An antibody Fv against a PaaI family thioesterase

The target is a PaaI family thioesterase from Eubacteriales. Its site is made mostly of loops, with both acidic and nonpolar side chains. All structures and binding outcomes described here are computational predictions, not measurements.

Target sequence: MVDLNLLEAGNVWKFIGMEIVRNSEGRPGVQVINTNNLRQVYGAMHGGIISMAVDAAGAVVVNEHVGRDFAVSTVELKVNYLLPVIDSDIVVYAKIVKKGKRLMVTTVEVLDNMANIVAVGIVTYIVKPIDNSSK

Starting Fv: VH: EVQLVESGGGLIQPGGSLRLSCAASGLPLSDFYISWVRQAPGKGLEWVSVIGQEGKTAYADSVKGRFTISRDNSKNTLYLQMNSLRAEDTAVYYCARESRAGRSWGQGTLVTVSS VL: DIQMTQSPSSLSASVGDRVTITCQASQDIKVRLNWYQQKPGKAPKLLIYDATSLHTGVPSRFSGSGSGTDFTFTISSLQPEDIATYYCQQHLRIPYTFGQGTRLEIK

Computed backbone of the complex, before any changes:
């Protein structure tokens, strides 16, 4: 939304242990620490958690791009799960591939601790100005 | 649960080579990160190497270029090929599953590098 | 690489004492810190994972706290069987480095 630190402070992000990280070039991404509470019935990280991280990573990049005066909402999310996540955490990085008037499209990669791509995604966001009236 | 049993340790001269094995039961090694960790006599624990799913590997700087971790999925066995051995490689070598909640260790195998 | 520094290197205490060992990471490791106990001639045993979680079968006198870079391991009332060397290890980022160890002895 406004400040990337406010995204990390969100109840859902805290609930699943999702945090913003930056690579050596300062590029923001999202990390999810793979705690036992995130496992599906067969022992891998639940696909829903991975999908939440994909959505979050796209939102981080779009919010950083458009700044504090804009609200960002997800329109569409597609994820392909490529490898199970069992003994690894994930880090997720997104790229804006289309900057439309109201719509932004991102591509997303989910990486494990050894940089294997474990999932990929495409996420579309709608961007709207925030009404900042002081009243 | 997971059982890990190391073998292949012994006495070797400096410059020599040795291959350690770690036989696993209770899980397929192909799905997990498995590490080698060593401990020199009277010293602390030192992480040596890891192999993850899809066969990617990583090494401690002290062993890069000399040690190779590998896995034979058909035998559910992890290997550590150690070449150009030095006196400072003398240690008990453990294999260990990298798990957040259920880390399993083998009992270790002793490697002694001396003239 | 993330360096792990334990304090103290050795410690003497009496049965029933509260024992505290600290571990400091050179970078933010979130909660990805394990504590191990090792008795002479034995493989290390996991006591605490992810900074605060007790491994199955570990007595409740053992506890861990901290996040980020500063972590604490505590034995609330030292027992004779707790004589061992204790290690911290980060497992956020490869290489999964260990602290240098803390040798615990009974006075």
């Amino acid at each position: 939304m406004v400040d990337l630190n406010l995204l990390e402070a969100g109840n859902v992000w805290k609930f699943i242990g999702m945090e913003i990280v930056r690579n050596s070039e300062g590029r923001p991404g999202v990390q999810v620490i793979n705690t036992n509470n995130l496992r599906q019935v067969y022992g891998a990280m639940h696909g829903g958690i991975i999908s939440m991280a994909v959505d979050a990573a796209g939102a981080v990049v779009v919010n950083e791009h458009v700044g504090r005066d804009f609200a960002v909402s997800t329109v569409e999310l597609k994820v392909n799960y490529l490898l199970p996540v069992i003994d690894s955490d994930i880090v997720v990085y997104a790229k804006i591939v289309k900057k439309g008037k109201r719509l932004m499209v991102t591509t997303v990669e989910v990486l494990d601790n050894m940089a294997n791509i474990v999932a990929v995604g495409i996420v579309t966001y709608i961007v709207k100005p925030i009404d900042n009236s002081s009243k | 649960e997971v059982q890990l049993v190391e073998s292949g340790g012994g006495l070797i001269q400096p410059g020599g080579s040795l291959r350690l094995s770690c036989a696993a039961s209770g899980l397929p090694l192909s799905d997990f990160y498995i590490s080698w960790v060593r401990q020199a006599p009277g010293k602390g624990l030192e992480w040596v190497s890891v192999i993850g799913q899809e066969g990617k590997t990583a090494y401690a700087d002290s062993v890069k270029g000399r040690f190779t971790i590998s896995r034979d999925n058909s035998k559910n066995t992890l290997y550590l090929q150690m070449n150009s051995l030095r006196a400072e490689d003398t240690a008990v070598y453990y294999c260990a599953r990298e798990s957040r909640a259920g880390r399993s260790w083998g009992q270790g195998t002793l490697v002694t590098v001396s003239s | 690489d993330i360096q792990m520094t334990q304090s103290p290197s050795s410690l003497s205490a009496s049965v029933g004492d509260r024992v505290t060992i600290t571990c400091q990471a050179s970078q933010d490791i979130k909660v990805r810190l394990n504590w191990y106990q090792q008795k002479p001639g034995k493989a290390p045993k996991l006591l605490i994972y992810d900074a605060t979680s007790l491994h199955t079968g570990v007595p409740s006198r053992f506890s861990g706290s901290g996040s980020g870079t500063d972590f604490t391991f505590t034995i609330s009332s030292l027992q004779p069987e707790d004589i061992a060397t204790y290690y911290c290890q980060q497992h956020l980022r490869i290489p999964y480095t260990f602290g240098q160890g803390t040798r615990l002895e009974i006075k």

Numbering is sequential along each chain. H: and L: mark the binder's heavy and light chains, and unprefixed residues are the target's. The site includes the loop stretches around Asn34, Asp87 and Met114, with Glu19 and Gln31 on strands. Each mutant is made from, and compared with, the best design so far: the incumbent.

The first mutant combines H:D31Y, H:Y33L, H:E54D and L:L92I. H:Tyr33, in CDR-H1, packs against Asp87, Ser88, Asn113 and Met114 and hydrogen-bonds to Asp112 and the Met114 backbone. H:Glu54 rests on Leu83 and Asn116, H:Asp31 grazes Ile86, and L:Leu92 lies loosely by Gln31 and Ile33. Against the target, the mutant is predicted to perform far worse than the incumbent. No reliable pose emerges. Losing the tyrosine's ring and hydroxyl is a plausible cause, though the edits cannot be separated.

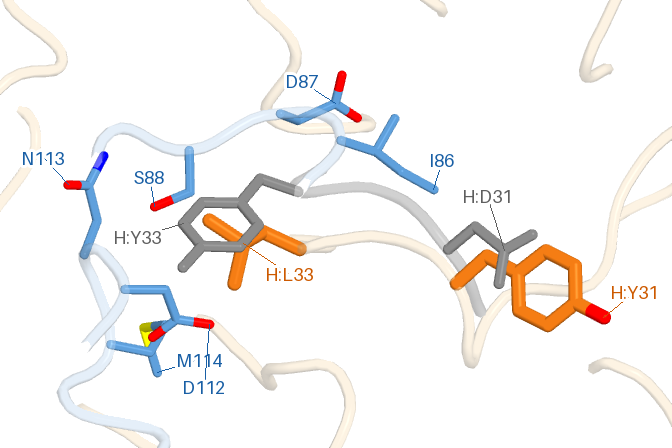
H:Y33L and H:D31Y near Ile86, Asp87, Asp112 and Met114, with old side chains gray, new ones orange and target residues blue. These views use one predicted model apiece and draw its polar contacts as dashes; a bond that most other predictions lack is treated as absent in the text.

H:A101R replaces a CDR-H3 alanine that just reaches Asn36. The edit makes the Fv a much poorer predicted binder, with no dependable placement. Neighboring H:Arg100 already lies near Arg39, so further positive charge may be unwelcome beside it.

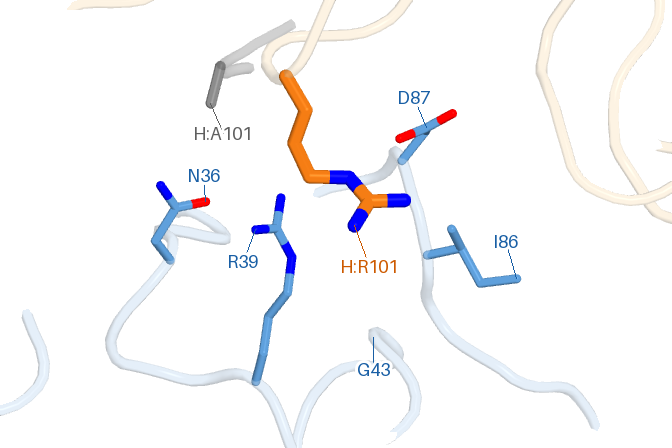
H:A101R near Asn36 and Arg39.

Next come H:F32L, H:G52D, H:K56T and H:R100M. H:Phe32 lies against Ile86 and Asp87, and H:Gly52 skims Met114. H:Lys56 hydrogen-bonds to Asn116 and the backbone of Met114 and Ala115, and H:Arg100 to Asn36 and the Asn34 backbone. The set is predicted to be strongly affinity-reducing, and the complex is left uncertain. Threonine probably lacks lysine's reach and methionine cannot replace arginine's hydrogen bonds, but no single edit can be blamed.

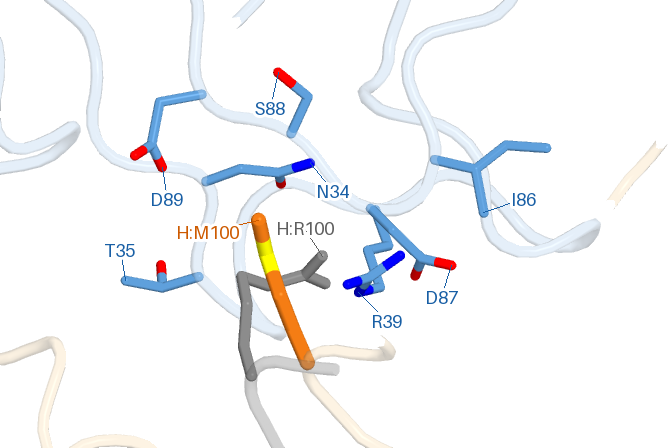
H:R100M near Asn34, Thr35 and Arg39.

H:V50F and H:G52L enlarge two CDR-H2 residues that lightly touch Met114. With these edits, predicted binding weakens sharply. No trustworthy pose results, perhaps because the space around the methionine cannot take so much bulk.

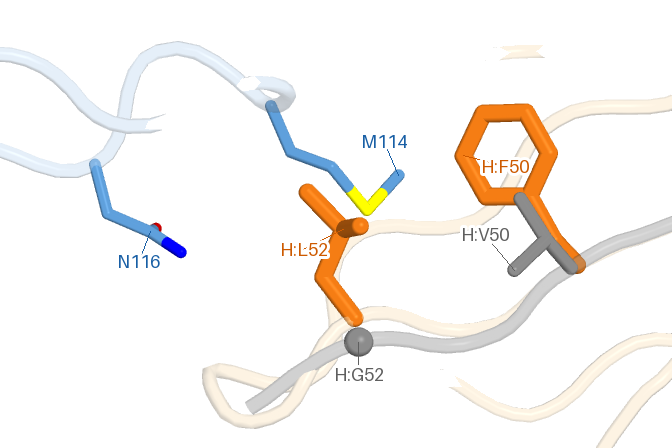
H:G52L and H:V50F, laid onto the incumbent's pose, beside Met114 and Asn116.

L:Y96M changes the CDR-L3 tyrosine that hydrogen-bonds to Asn113. This mutant is expected to bind far less tightly than the incumbent, and it finds no settled position. Methionine keeps nonpolar bulk but has neither hydroxyl nor rigid ring, suggesting that one or both matter.

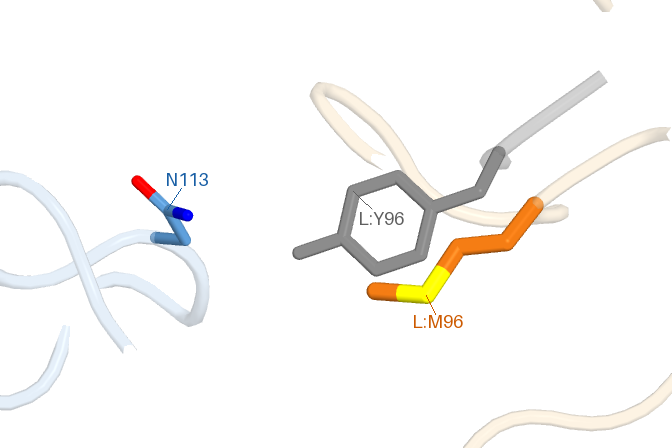
L:Y96M beside Asn113.

H:Y33H and L:L92Q revisit the tyrosine between the Asp87 and Met114 loops and the leucine near Ile33. The pair is predicted to be highly unfavorable for binding and yields no credible complex. Histidine is aromatic and polar but may be too short to reach Asp112, although the glutamine could also contribute.

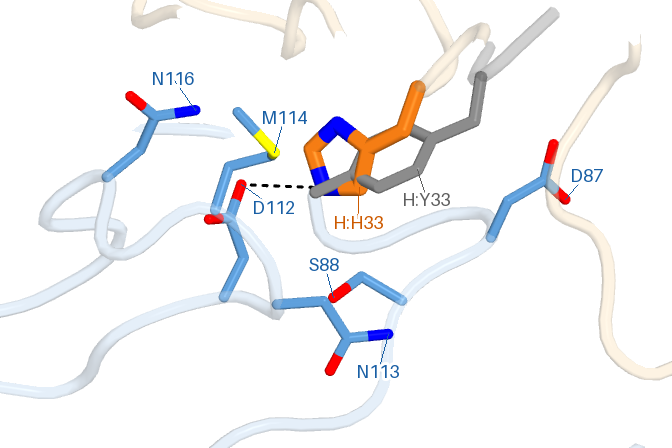
H:Y33H among Asp87, Ser88, Asp112, Asn113 and Met114.

L:Y96P again alters the hydrogen-bond partner of Asn113. The mutant performs far worse than the incumbent in prediction, with its placement unresolved. Proline may distort the loop, but the simpler inference, which also covers methionine, is that the position needs tyrosine's ring or hydroxyl.

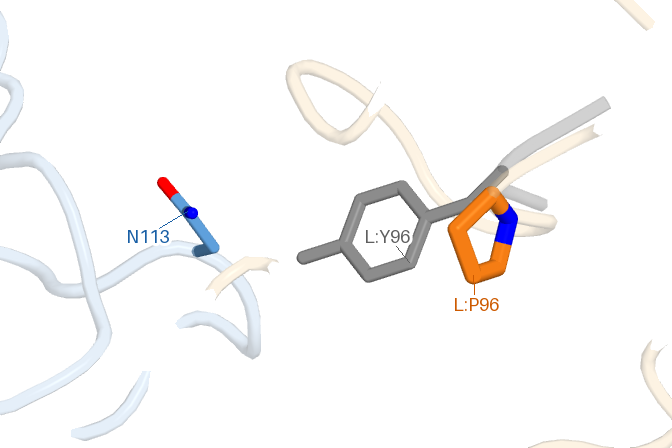
L:Y96P beside Asn113.

H:F32V, H:Y33R, H:K56G and H:R100F change the aromatic pair on the Asp87 loop, the lysine on Met114 and Asn116, and the arginine on Asn34. They make the Fv a far poorer predicted binder, without a convincing pose. Arginine might seem suited to the nearby aspartates, but with so many contacts disturbed its own effect cannot be read.

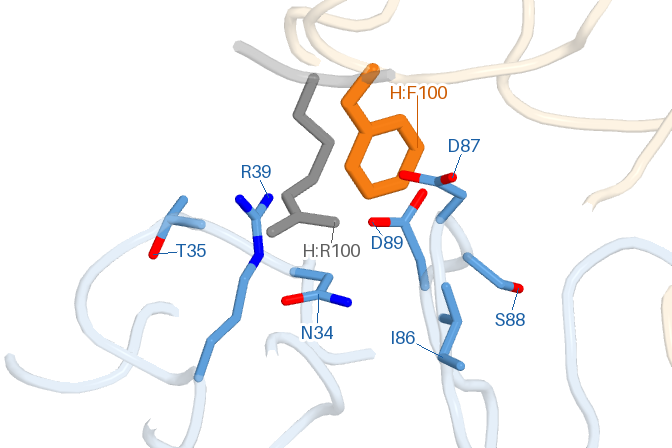
H:R100F near Asn34, Thr35 and Arg39.

H:F32Y adds a hydroxyl to the ring on Ile86 and Asp87, while L:R93K changes a CDR-L3 residue with no persistent target contact. The pair is predicted to be affinity-enhancing, and the mutant becomes the incumbent. H:Tyr32 packs as phenylalanine did, L:Lys93 stays clear of the target, and H:Lys56 loses its bond to the Ala115 backbone. These contacts do not explain the gain.

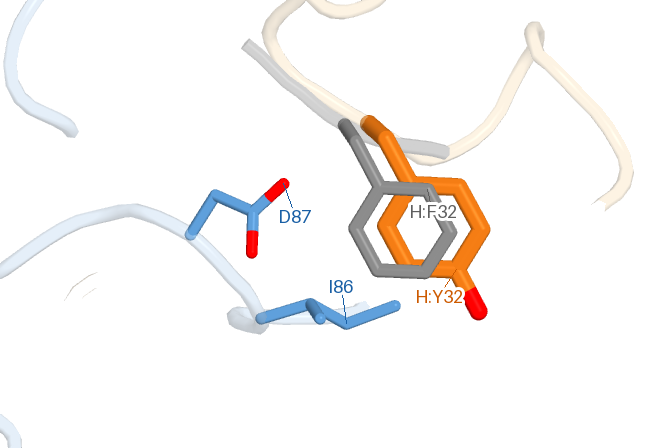
H:F32Y against Ile86 and Asp87.

H:E98R reverses the charge of a CDR-H3 residue grazing Asp87, and L:L92H replaces the leucine near Gln31 and Ile33. With these edits, computed binding weakens greatly, and no firm pose remains. Arginine near an aspartate looks complementary, but H:Arg97 already pairs with Asp87, and the glutamate may help organize its own basic loop. The histidine may equally be responsible.

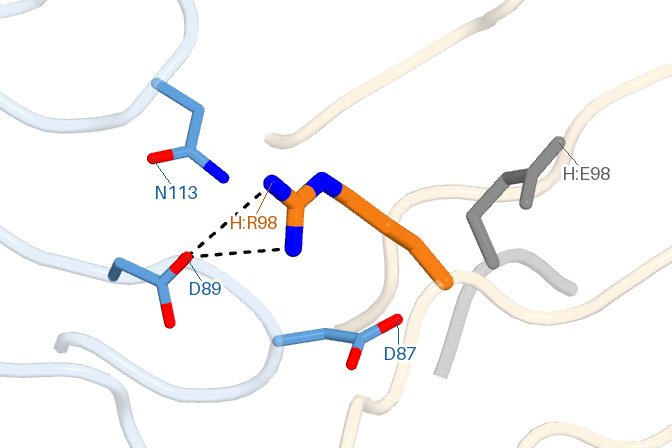
H:E98R near Asp87, Asp89 and Asn113.

H:A101R returns on the present incumbent, where the alanine makes no lasting contact. The mutant is expected to bind less tightly than the incumbent. This time the arginine packs against Asn36, but the contact brings no net benefit, possibly because H:Arg100 still sits next door, close to Arg39.

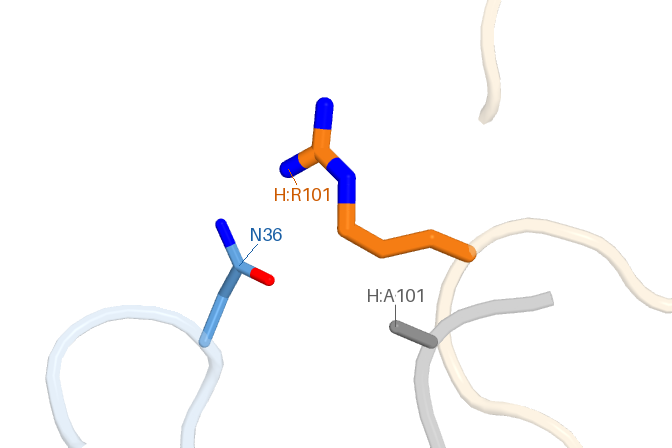
H:A101R beside Asn36.

Another mutant joins H:A101R with H:S99A, H:R100S and L:L92Y. Beforehand, H:Ser99 brushes Asp87, H:Arg100 hydrogen-bonds to Asn34 and presses against Arg39, H:Ala101 is free, and L:Leu92 makes only glancing contacts. The combination is predicted to be favorable for binding and becomes the incumbent. H:Ala99 packs on Asp87, H:Ser100 leaves the interface, and H:Arg101 hydrogen-bonds to Asn36. L:Tyr92 packs against Gln31 and Ile33 and hydrogen-bonds to Gln31. Moving the arginine along the loop, instead of adding a second, may explain the contrast with H:A101R alone. Yet H:Arg101, and now L:Arg32, lie near the like charge of Arg39, and no edit can take sole credit.

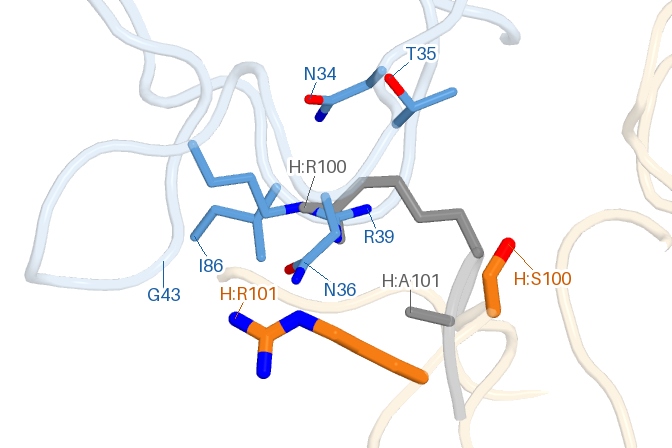
H:R100S and H:A101R near Asn34, Asn36 and Arg39.

H:K56R, H:A58V, L:R32K and L:Y92Q follow. H:Lys56 holds Met114 and Asn116, H:Ala58 skims Met114, and L:Tyr92 covers Gln31 and Ile33. L:Arg32, in CDR-L1, packs on Ile33, hydrogen-bonds to the Asn34 backbone and forms a salt bridge with Asp89. The mutant is predicted to perform far worse than the incumbent, and its docking is uncertain. Both basic swaps preserve charge, so hydrogen-bond geometry may matter, though the valine or the lost ring could also account for the result.

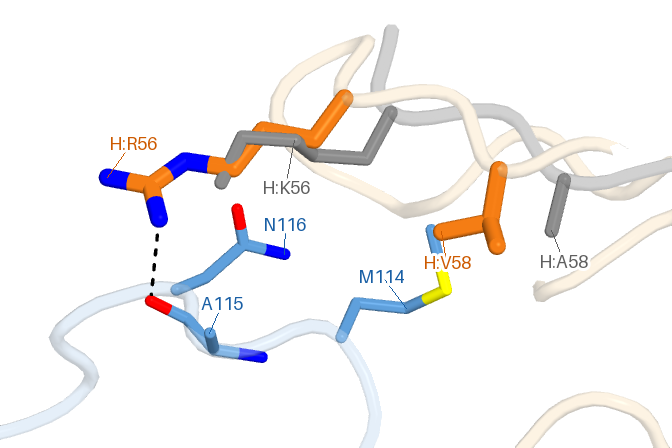
H:K56R and H:A58V near Met114, Ala115 and Asn116.

H:A58F enlarges the CDR-H2 alanine at the edge of Met114. It leaves the Fv a roughly equivalent predicted binder, and the incumbent stays. The ring packs on Met114, but H:Gln53 loses its backbone hydrogen bond to Asn116, while L:Arg32 is no longer close to Arg39. The gains and the loss may cancel.

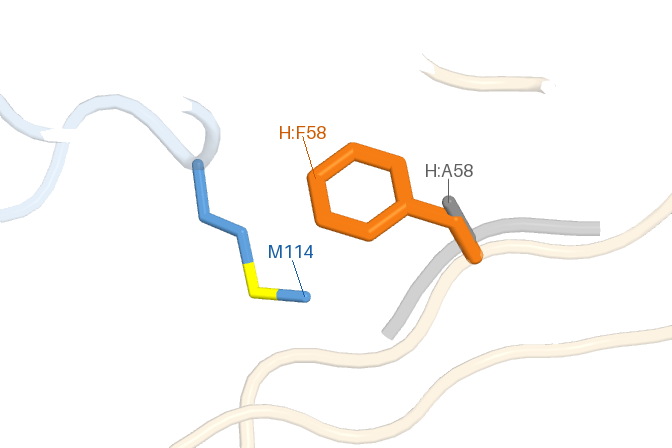
H:A58F beside Met114.

L:H91L replaces a CDR-L3 histidine that has no regular contact with the target. The edit is predicted to be affinity-enhancing and is carried forward. The leucine only grazes Asn113, too little to explain the gain. It may instead improve packing within the Fv, under the loops that bind.

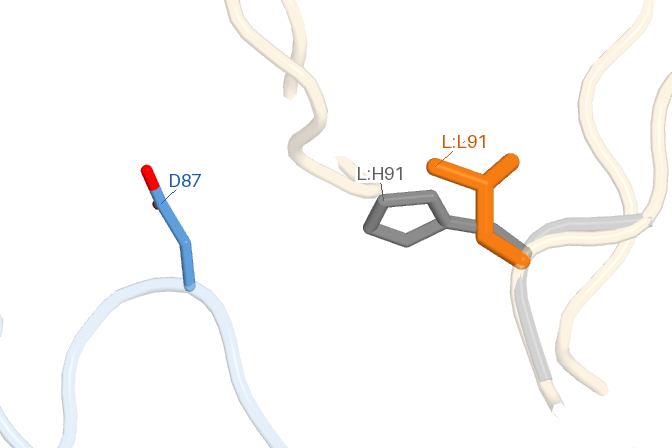
L:H91L with Asp87.

L:Y92L removes the tyrosine on Gln31 and Ile33, and L:I94F replaces an isoleucine resting on Met114. With these edits, predicted binding holds about steady, so the incumbent is retained. L:Leu92 loses the Gln31 hydrogen bond and touches the target only lightly, while L:Phe94 packs on both Asn113 and Met114. Either one edit offsets the other or neither matters much.

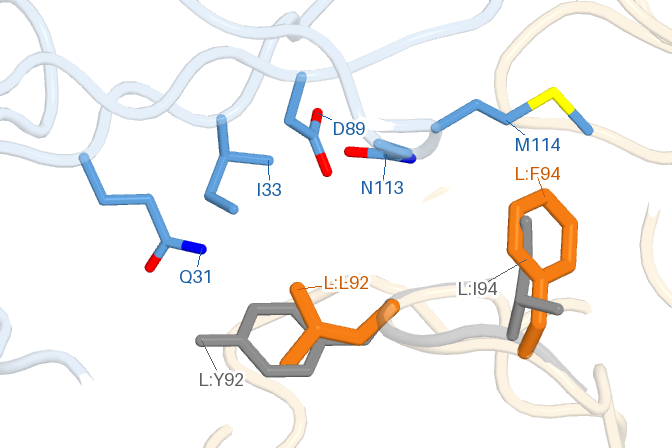
L:Y92L and L:I94F near Gln31, Ile33, Asn113 and Met114.

The best design overall carries H:F32Y, H:S99A, H:R100S, H:A101R, L:H91L, L:L92Y and L:R93K. It is predicted to bind far better than the starting Fv, and its interface is modelled with confidence.

Final Fv: VH: EVQLVESGGGLIQPGGSLRLSCAASGLPLSDYYISWVRQAPGKGLEWVSVIGQEGKTAYADSVKGRFTISRDNSKNTLYLQMNSLRAEDTAVYYCAREASRGRSWGQGTLVTVSS VL: DIQMTQSPSSLSASVGDRVTITCQASQDIKVRLNWYQQKPGKAPKLLIYDATSLHTGVPSRFSGSGSGTDFTFTISSLQPEDIATYYCQQLYKIPYTFGQGTRLEIK

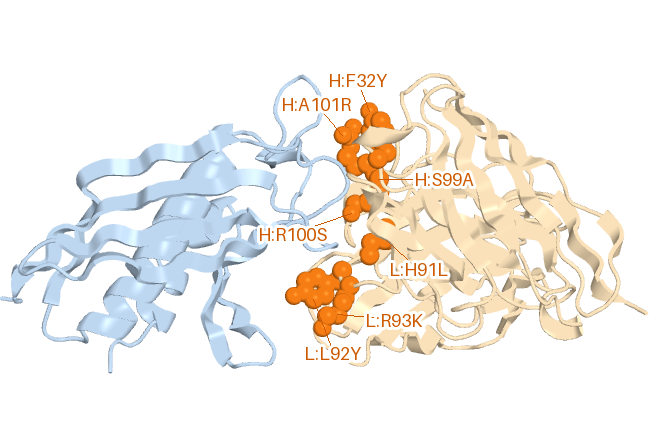
The whole final complex, with the target pale blue, the binder pale orange and side chains that differ from the start as orange spheres.

The predictions favor tyrosines at the center of this site: H:Tyr33 spanning the Asp87 and Met114 loops, H:Tyr32 on Ile86, and L:Tyr96 bonded to Asn113, the last being the best supported by single edits. Basic side chains meet the target's acids, with H:Arg97 at Asp87, L:Arg32 at Asp89 and L:Lys30 at Glu19. H:Lys56 supplies a long hydrogen-bond donor for Asn116 and the Met114 backbone, and H:Val50 and L:Ile94 give Met114 nonpolar cover. Leucine is preferred to histidine at L:91, while tyrosine at L:92 suits Gln31 and Ile33 but appears dispensable when L:94 is phenylalanine.

The predictions weigh against replacing L:Tyr96 with methionine or proline, enlarging H:50 and H:52 together, and placing arginines at both H:100 and H:101 near Arg39. Every mutant that alters H:Tyr33 or H:Lys56 also fares badly, though always alongside other edits. Extra aromatic bulk at H:58 is tolerated, but brings no predicted gain.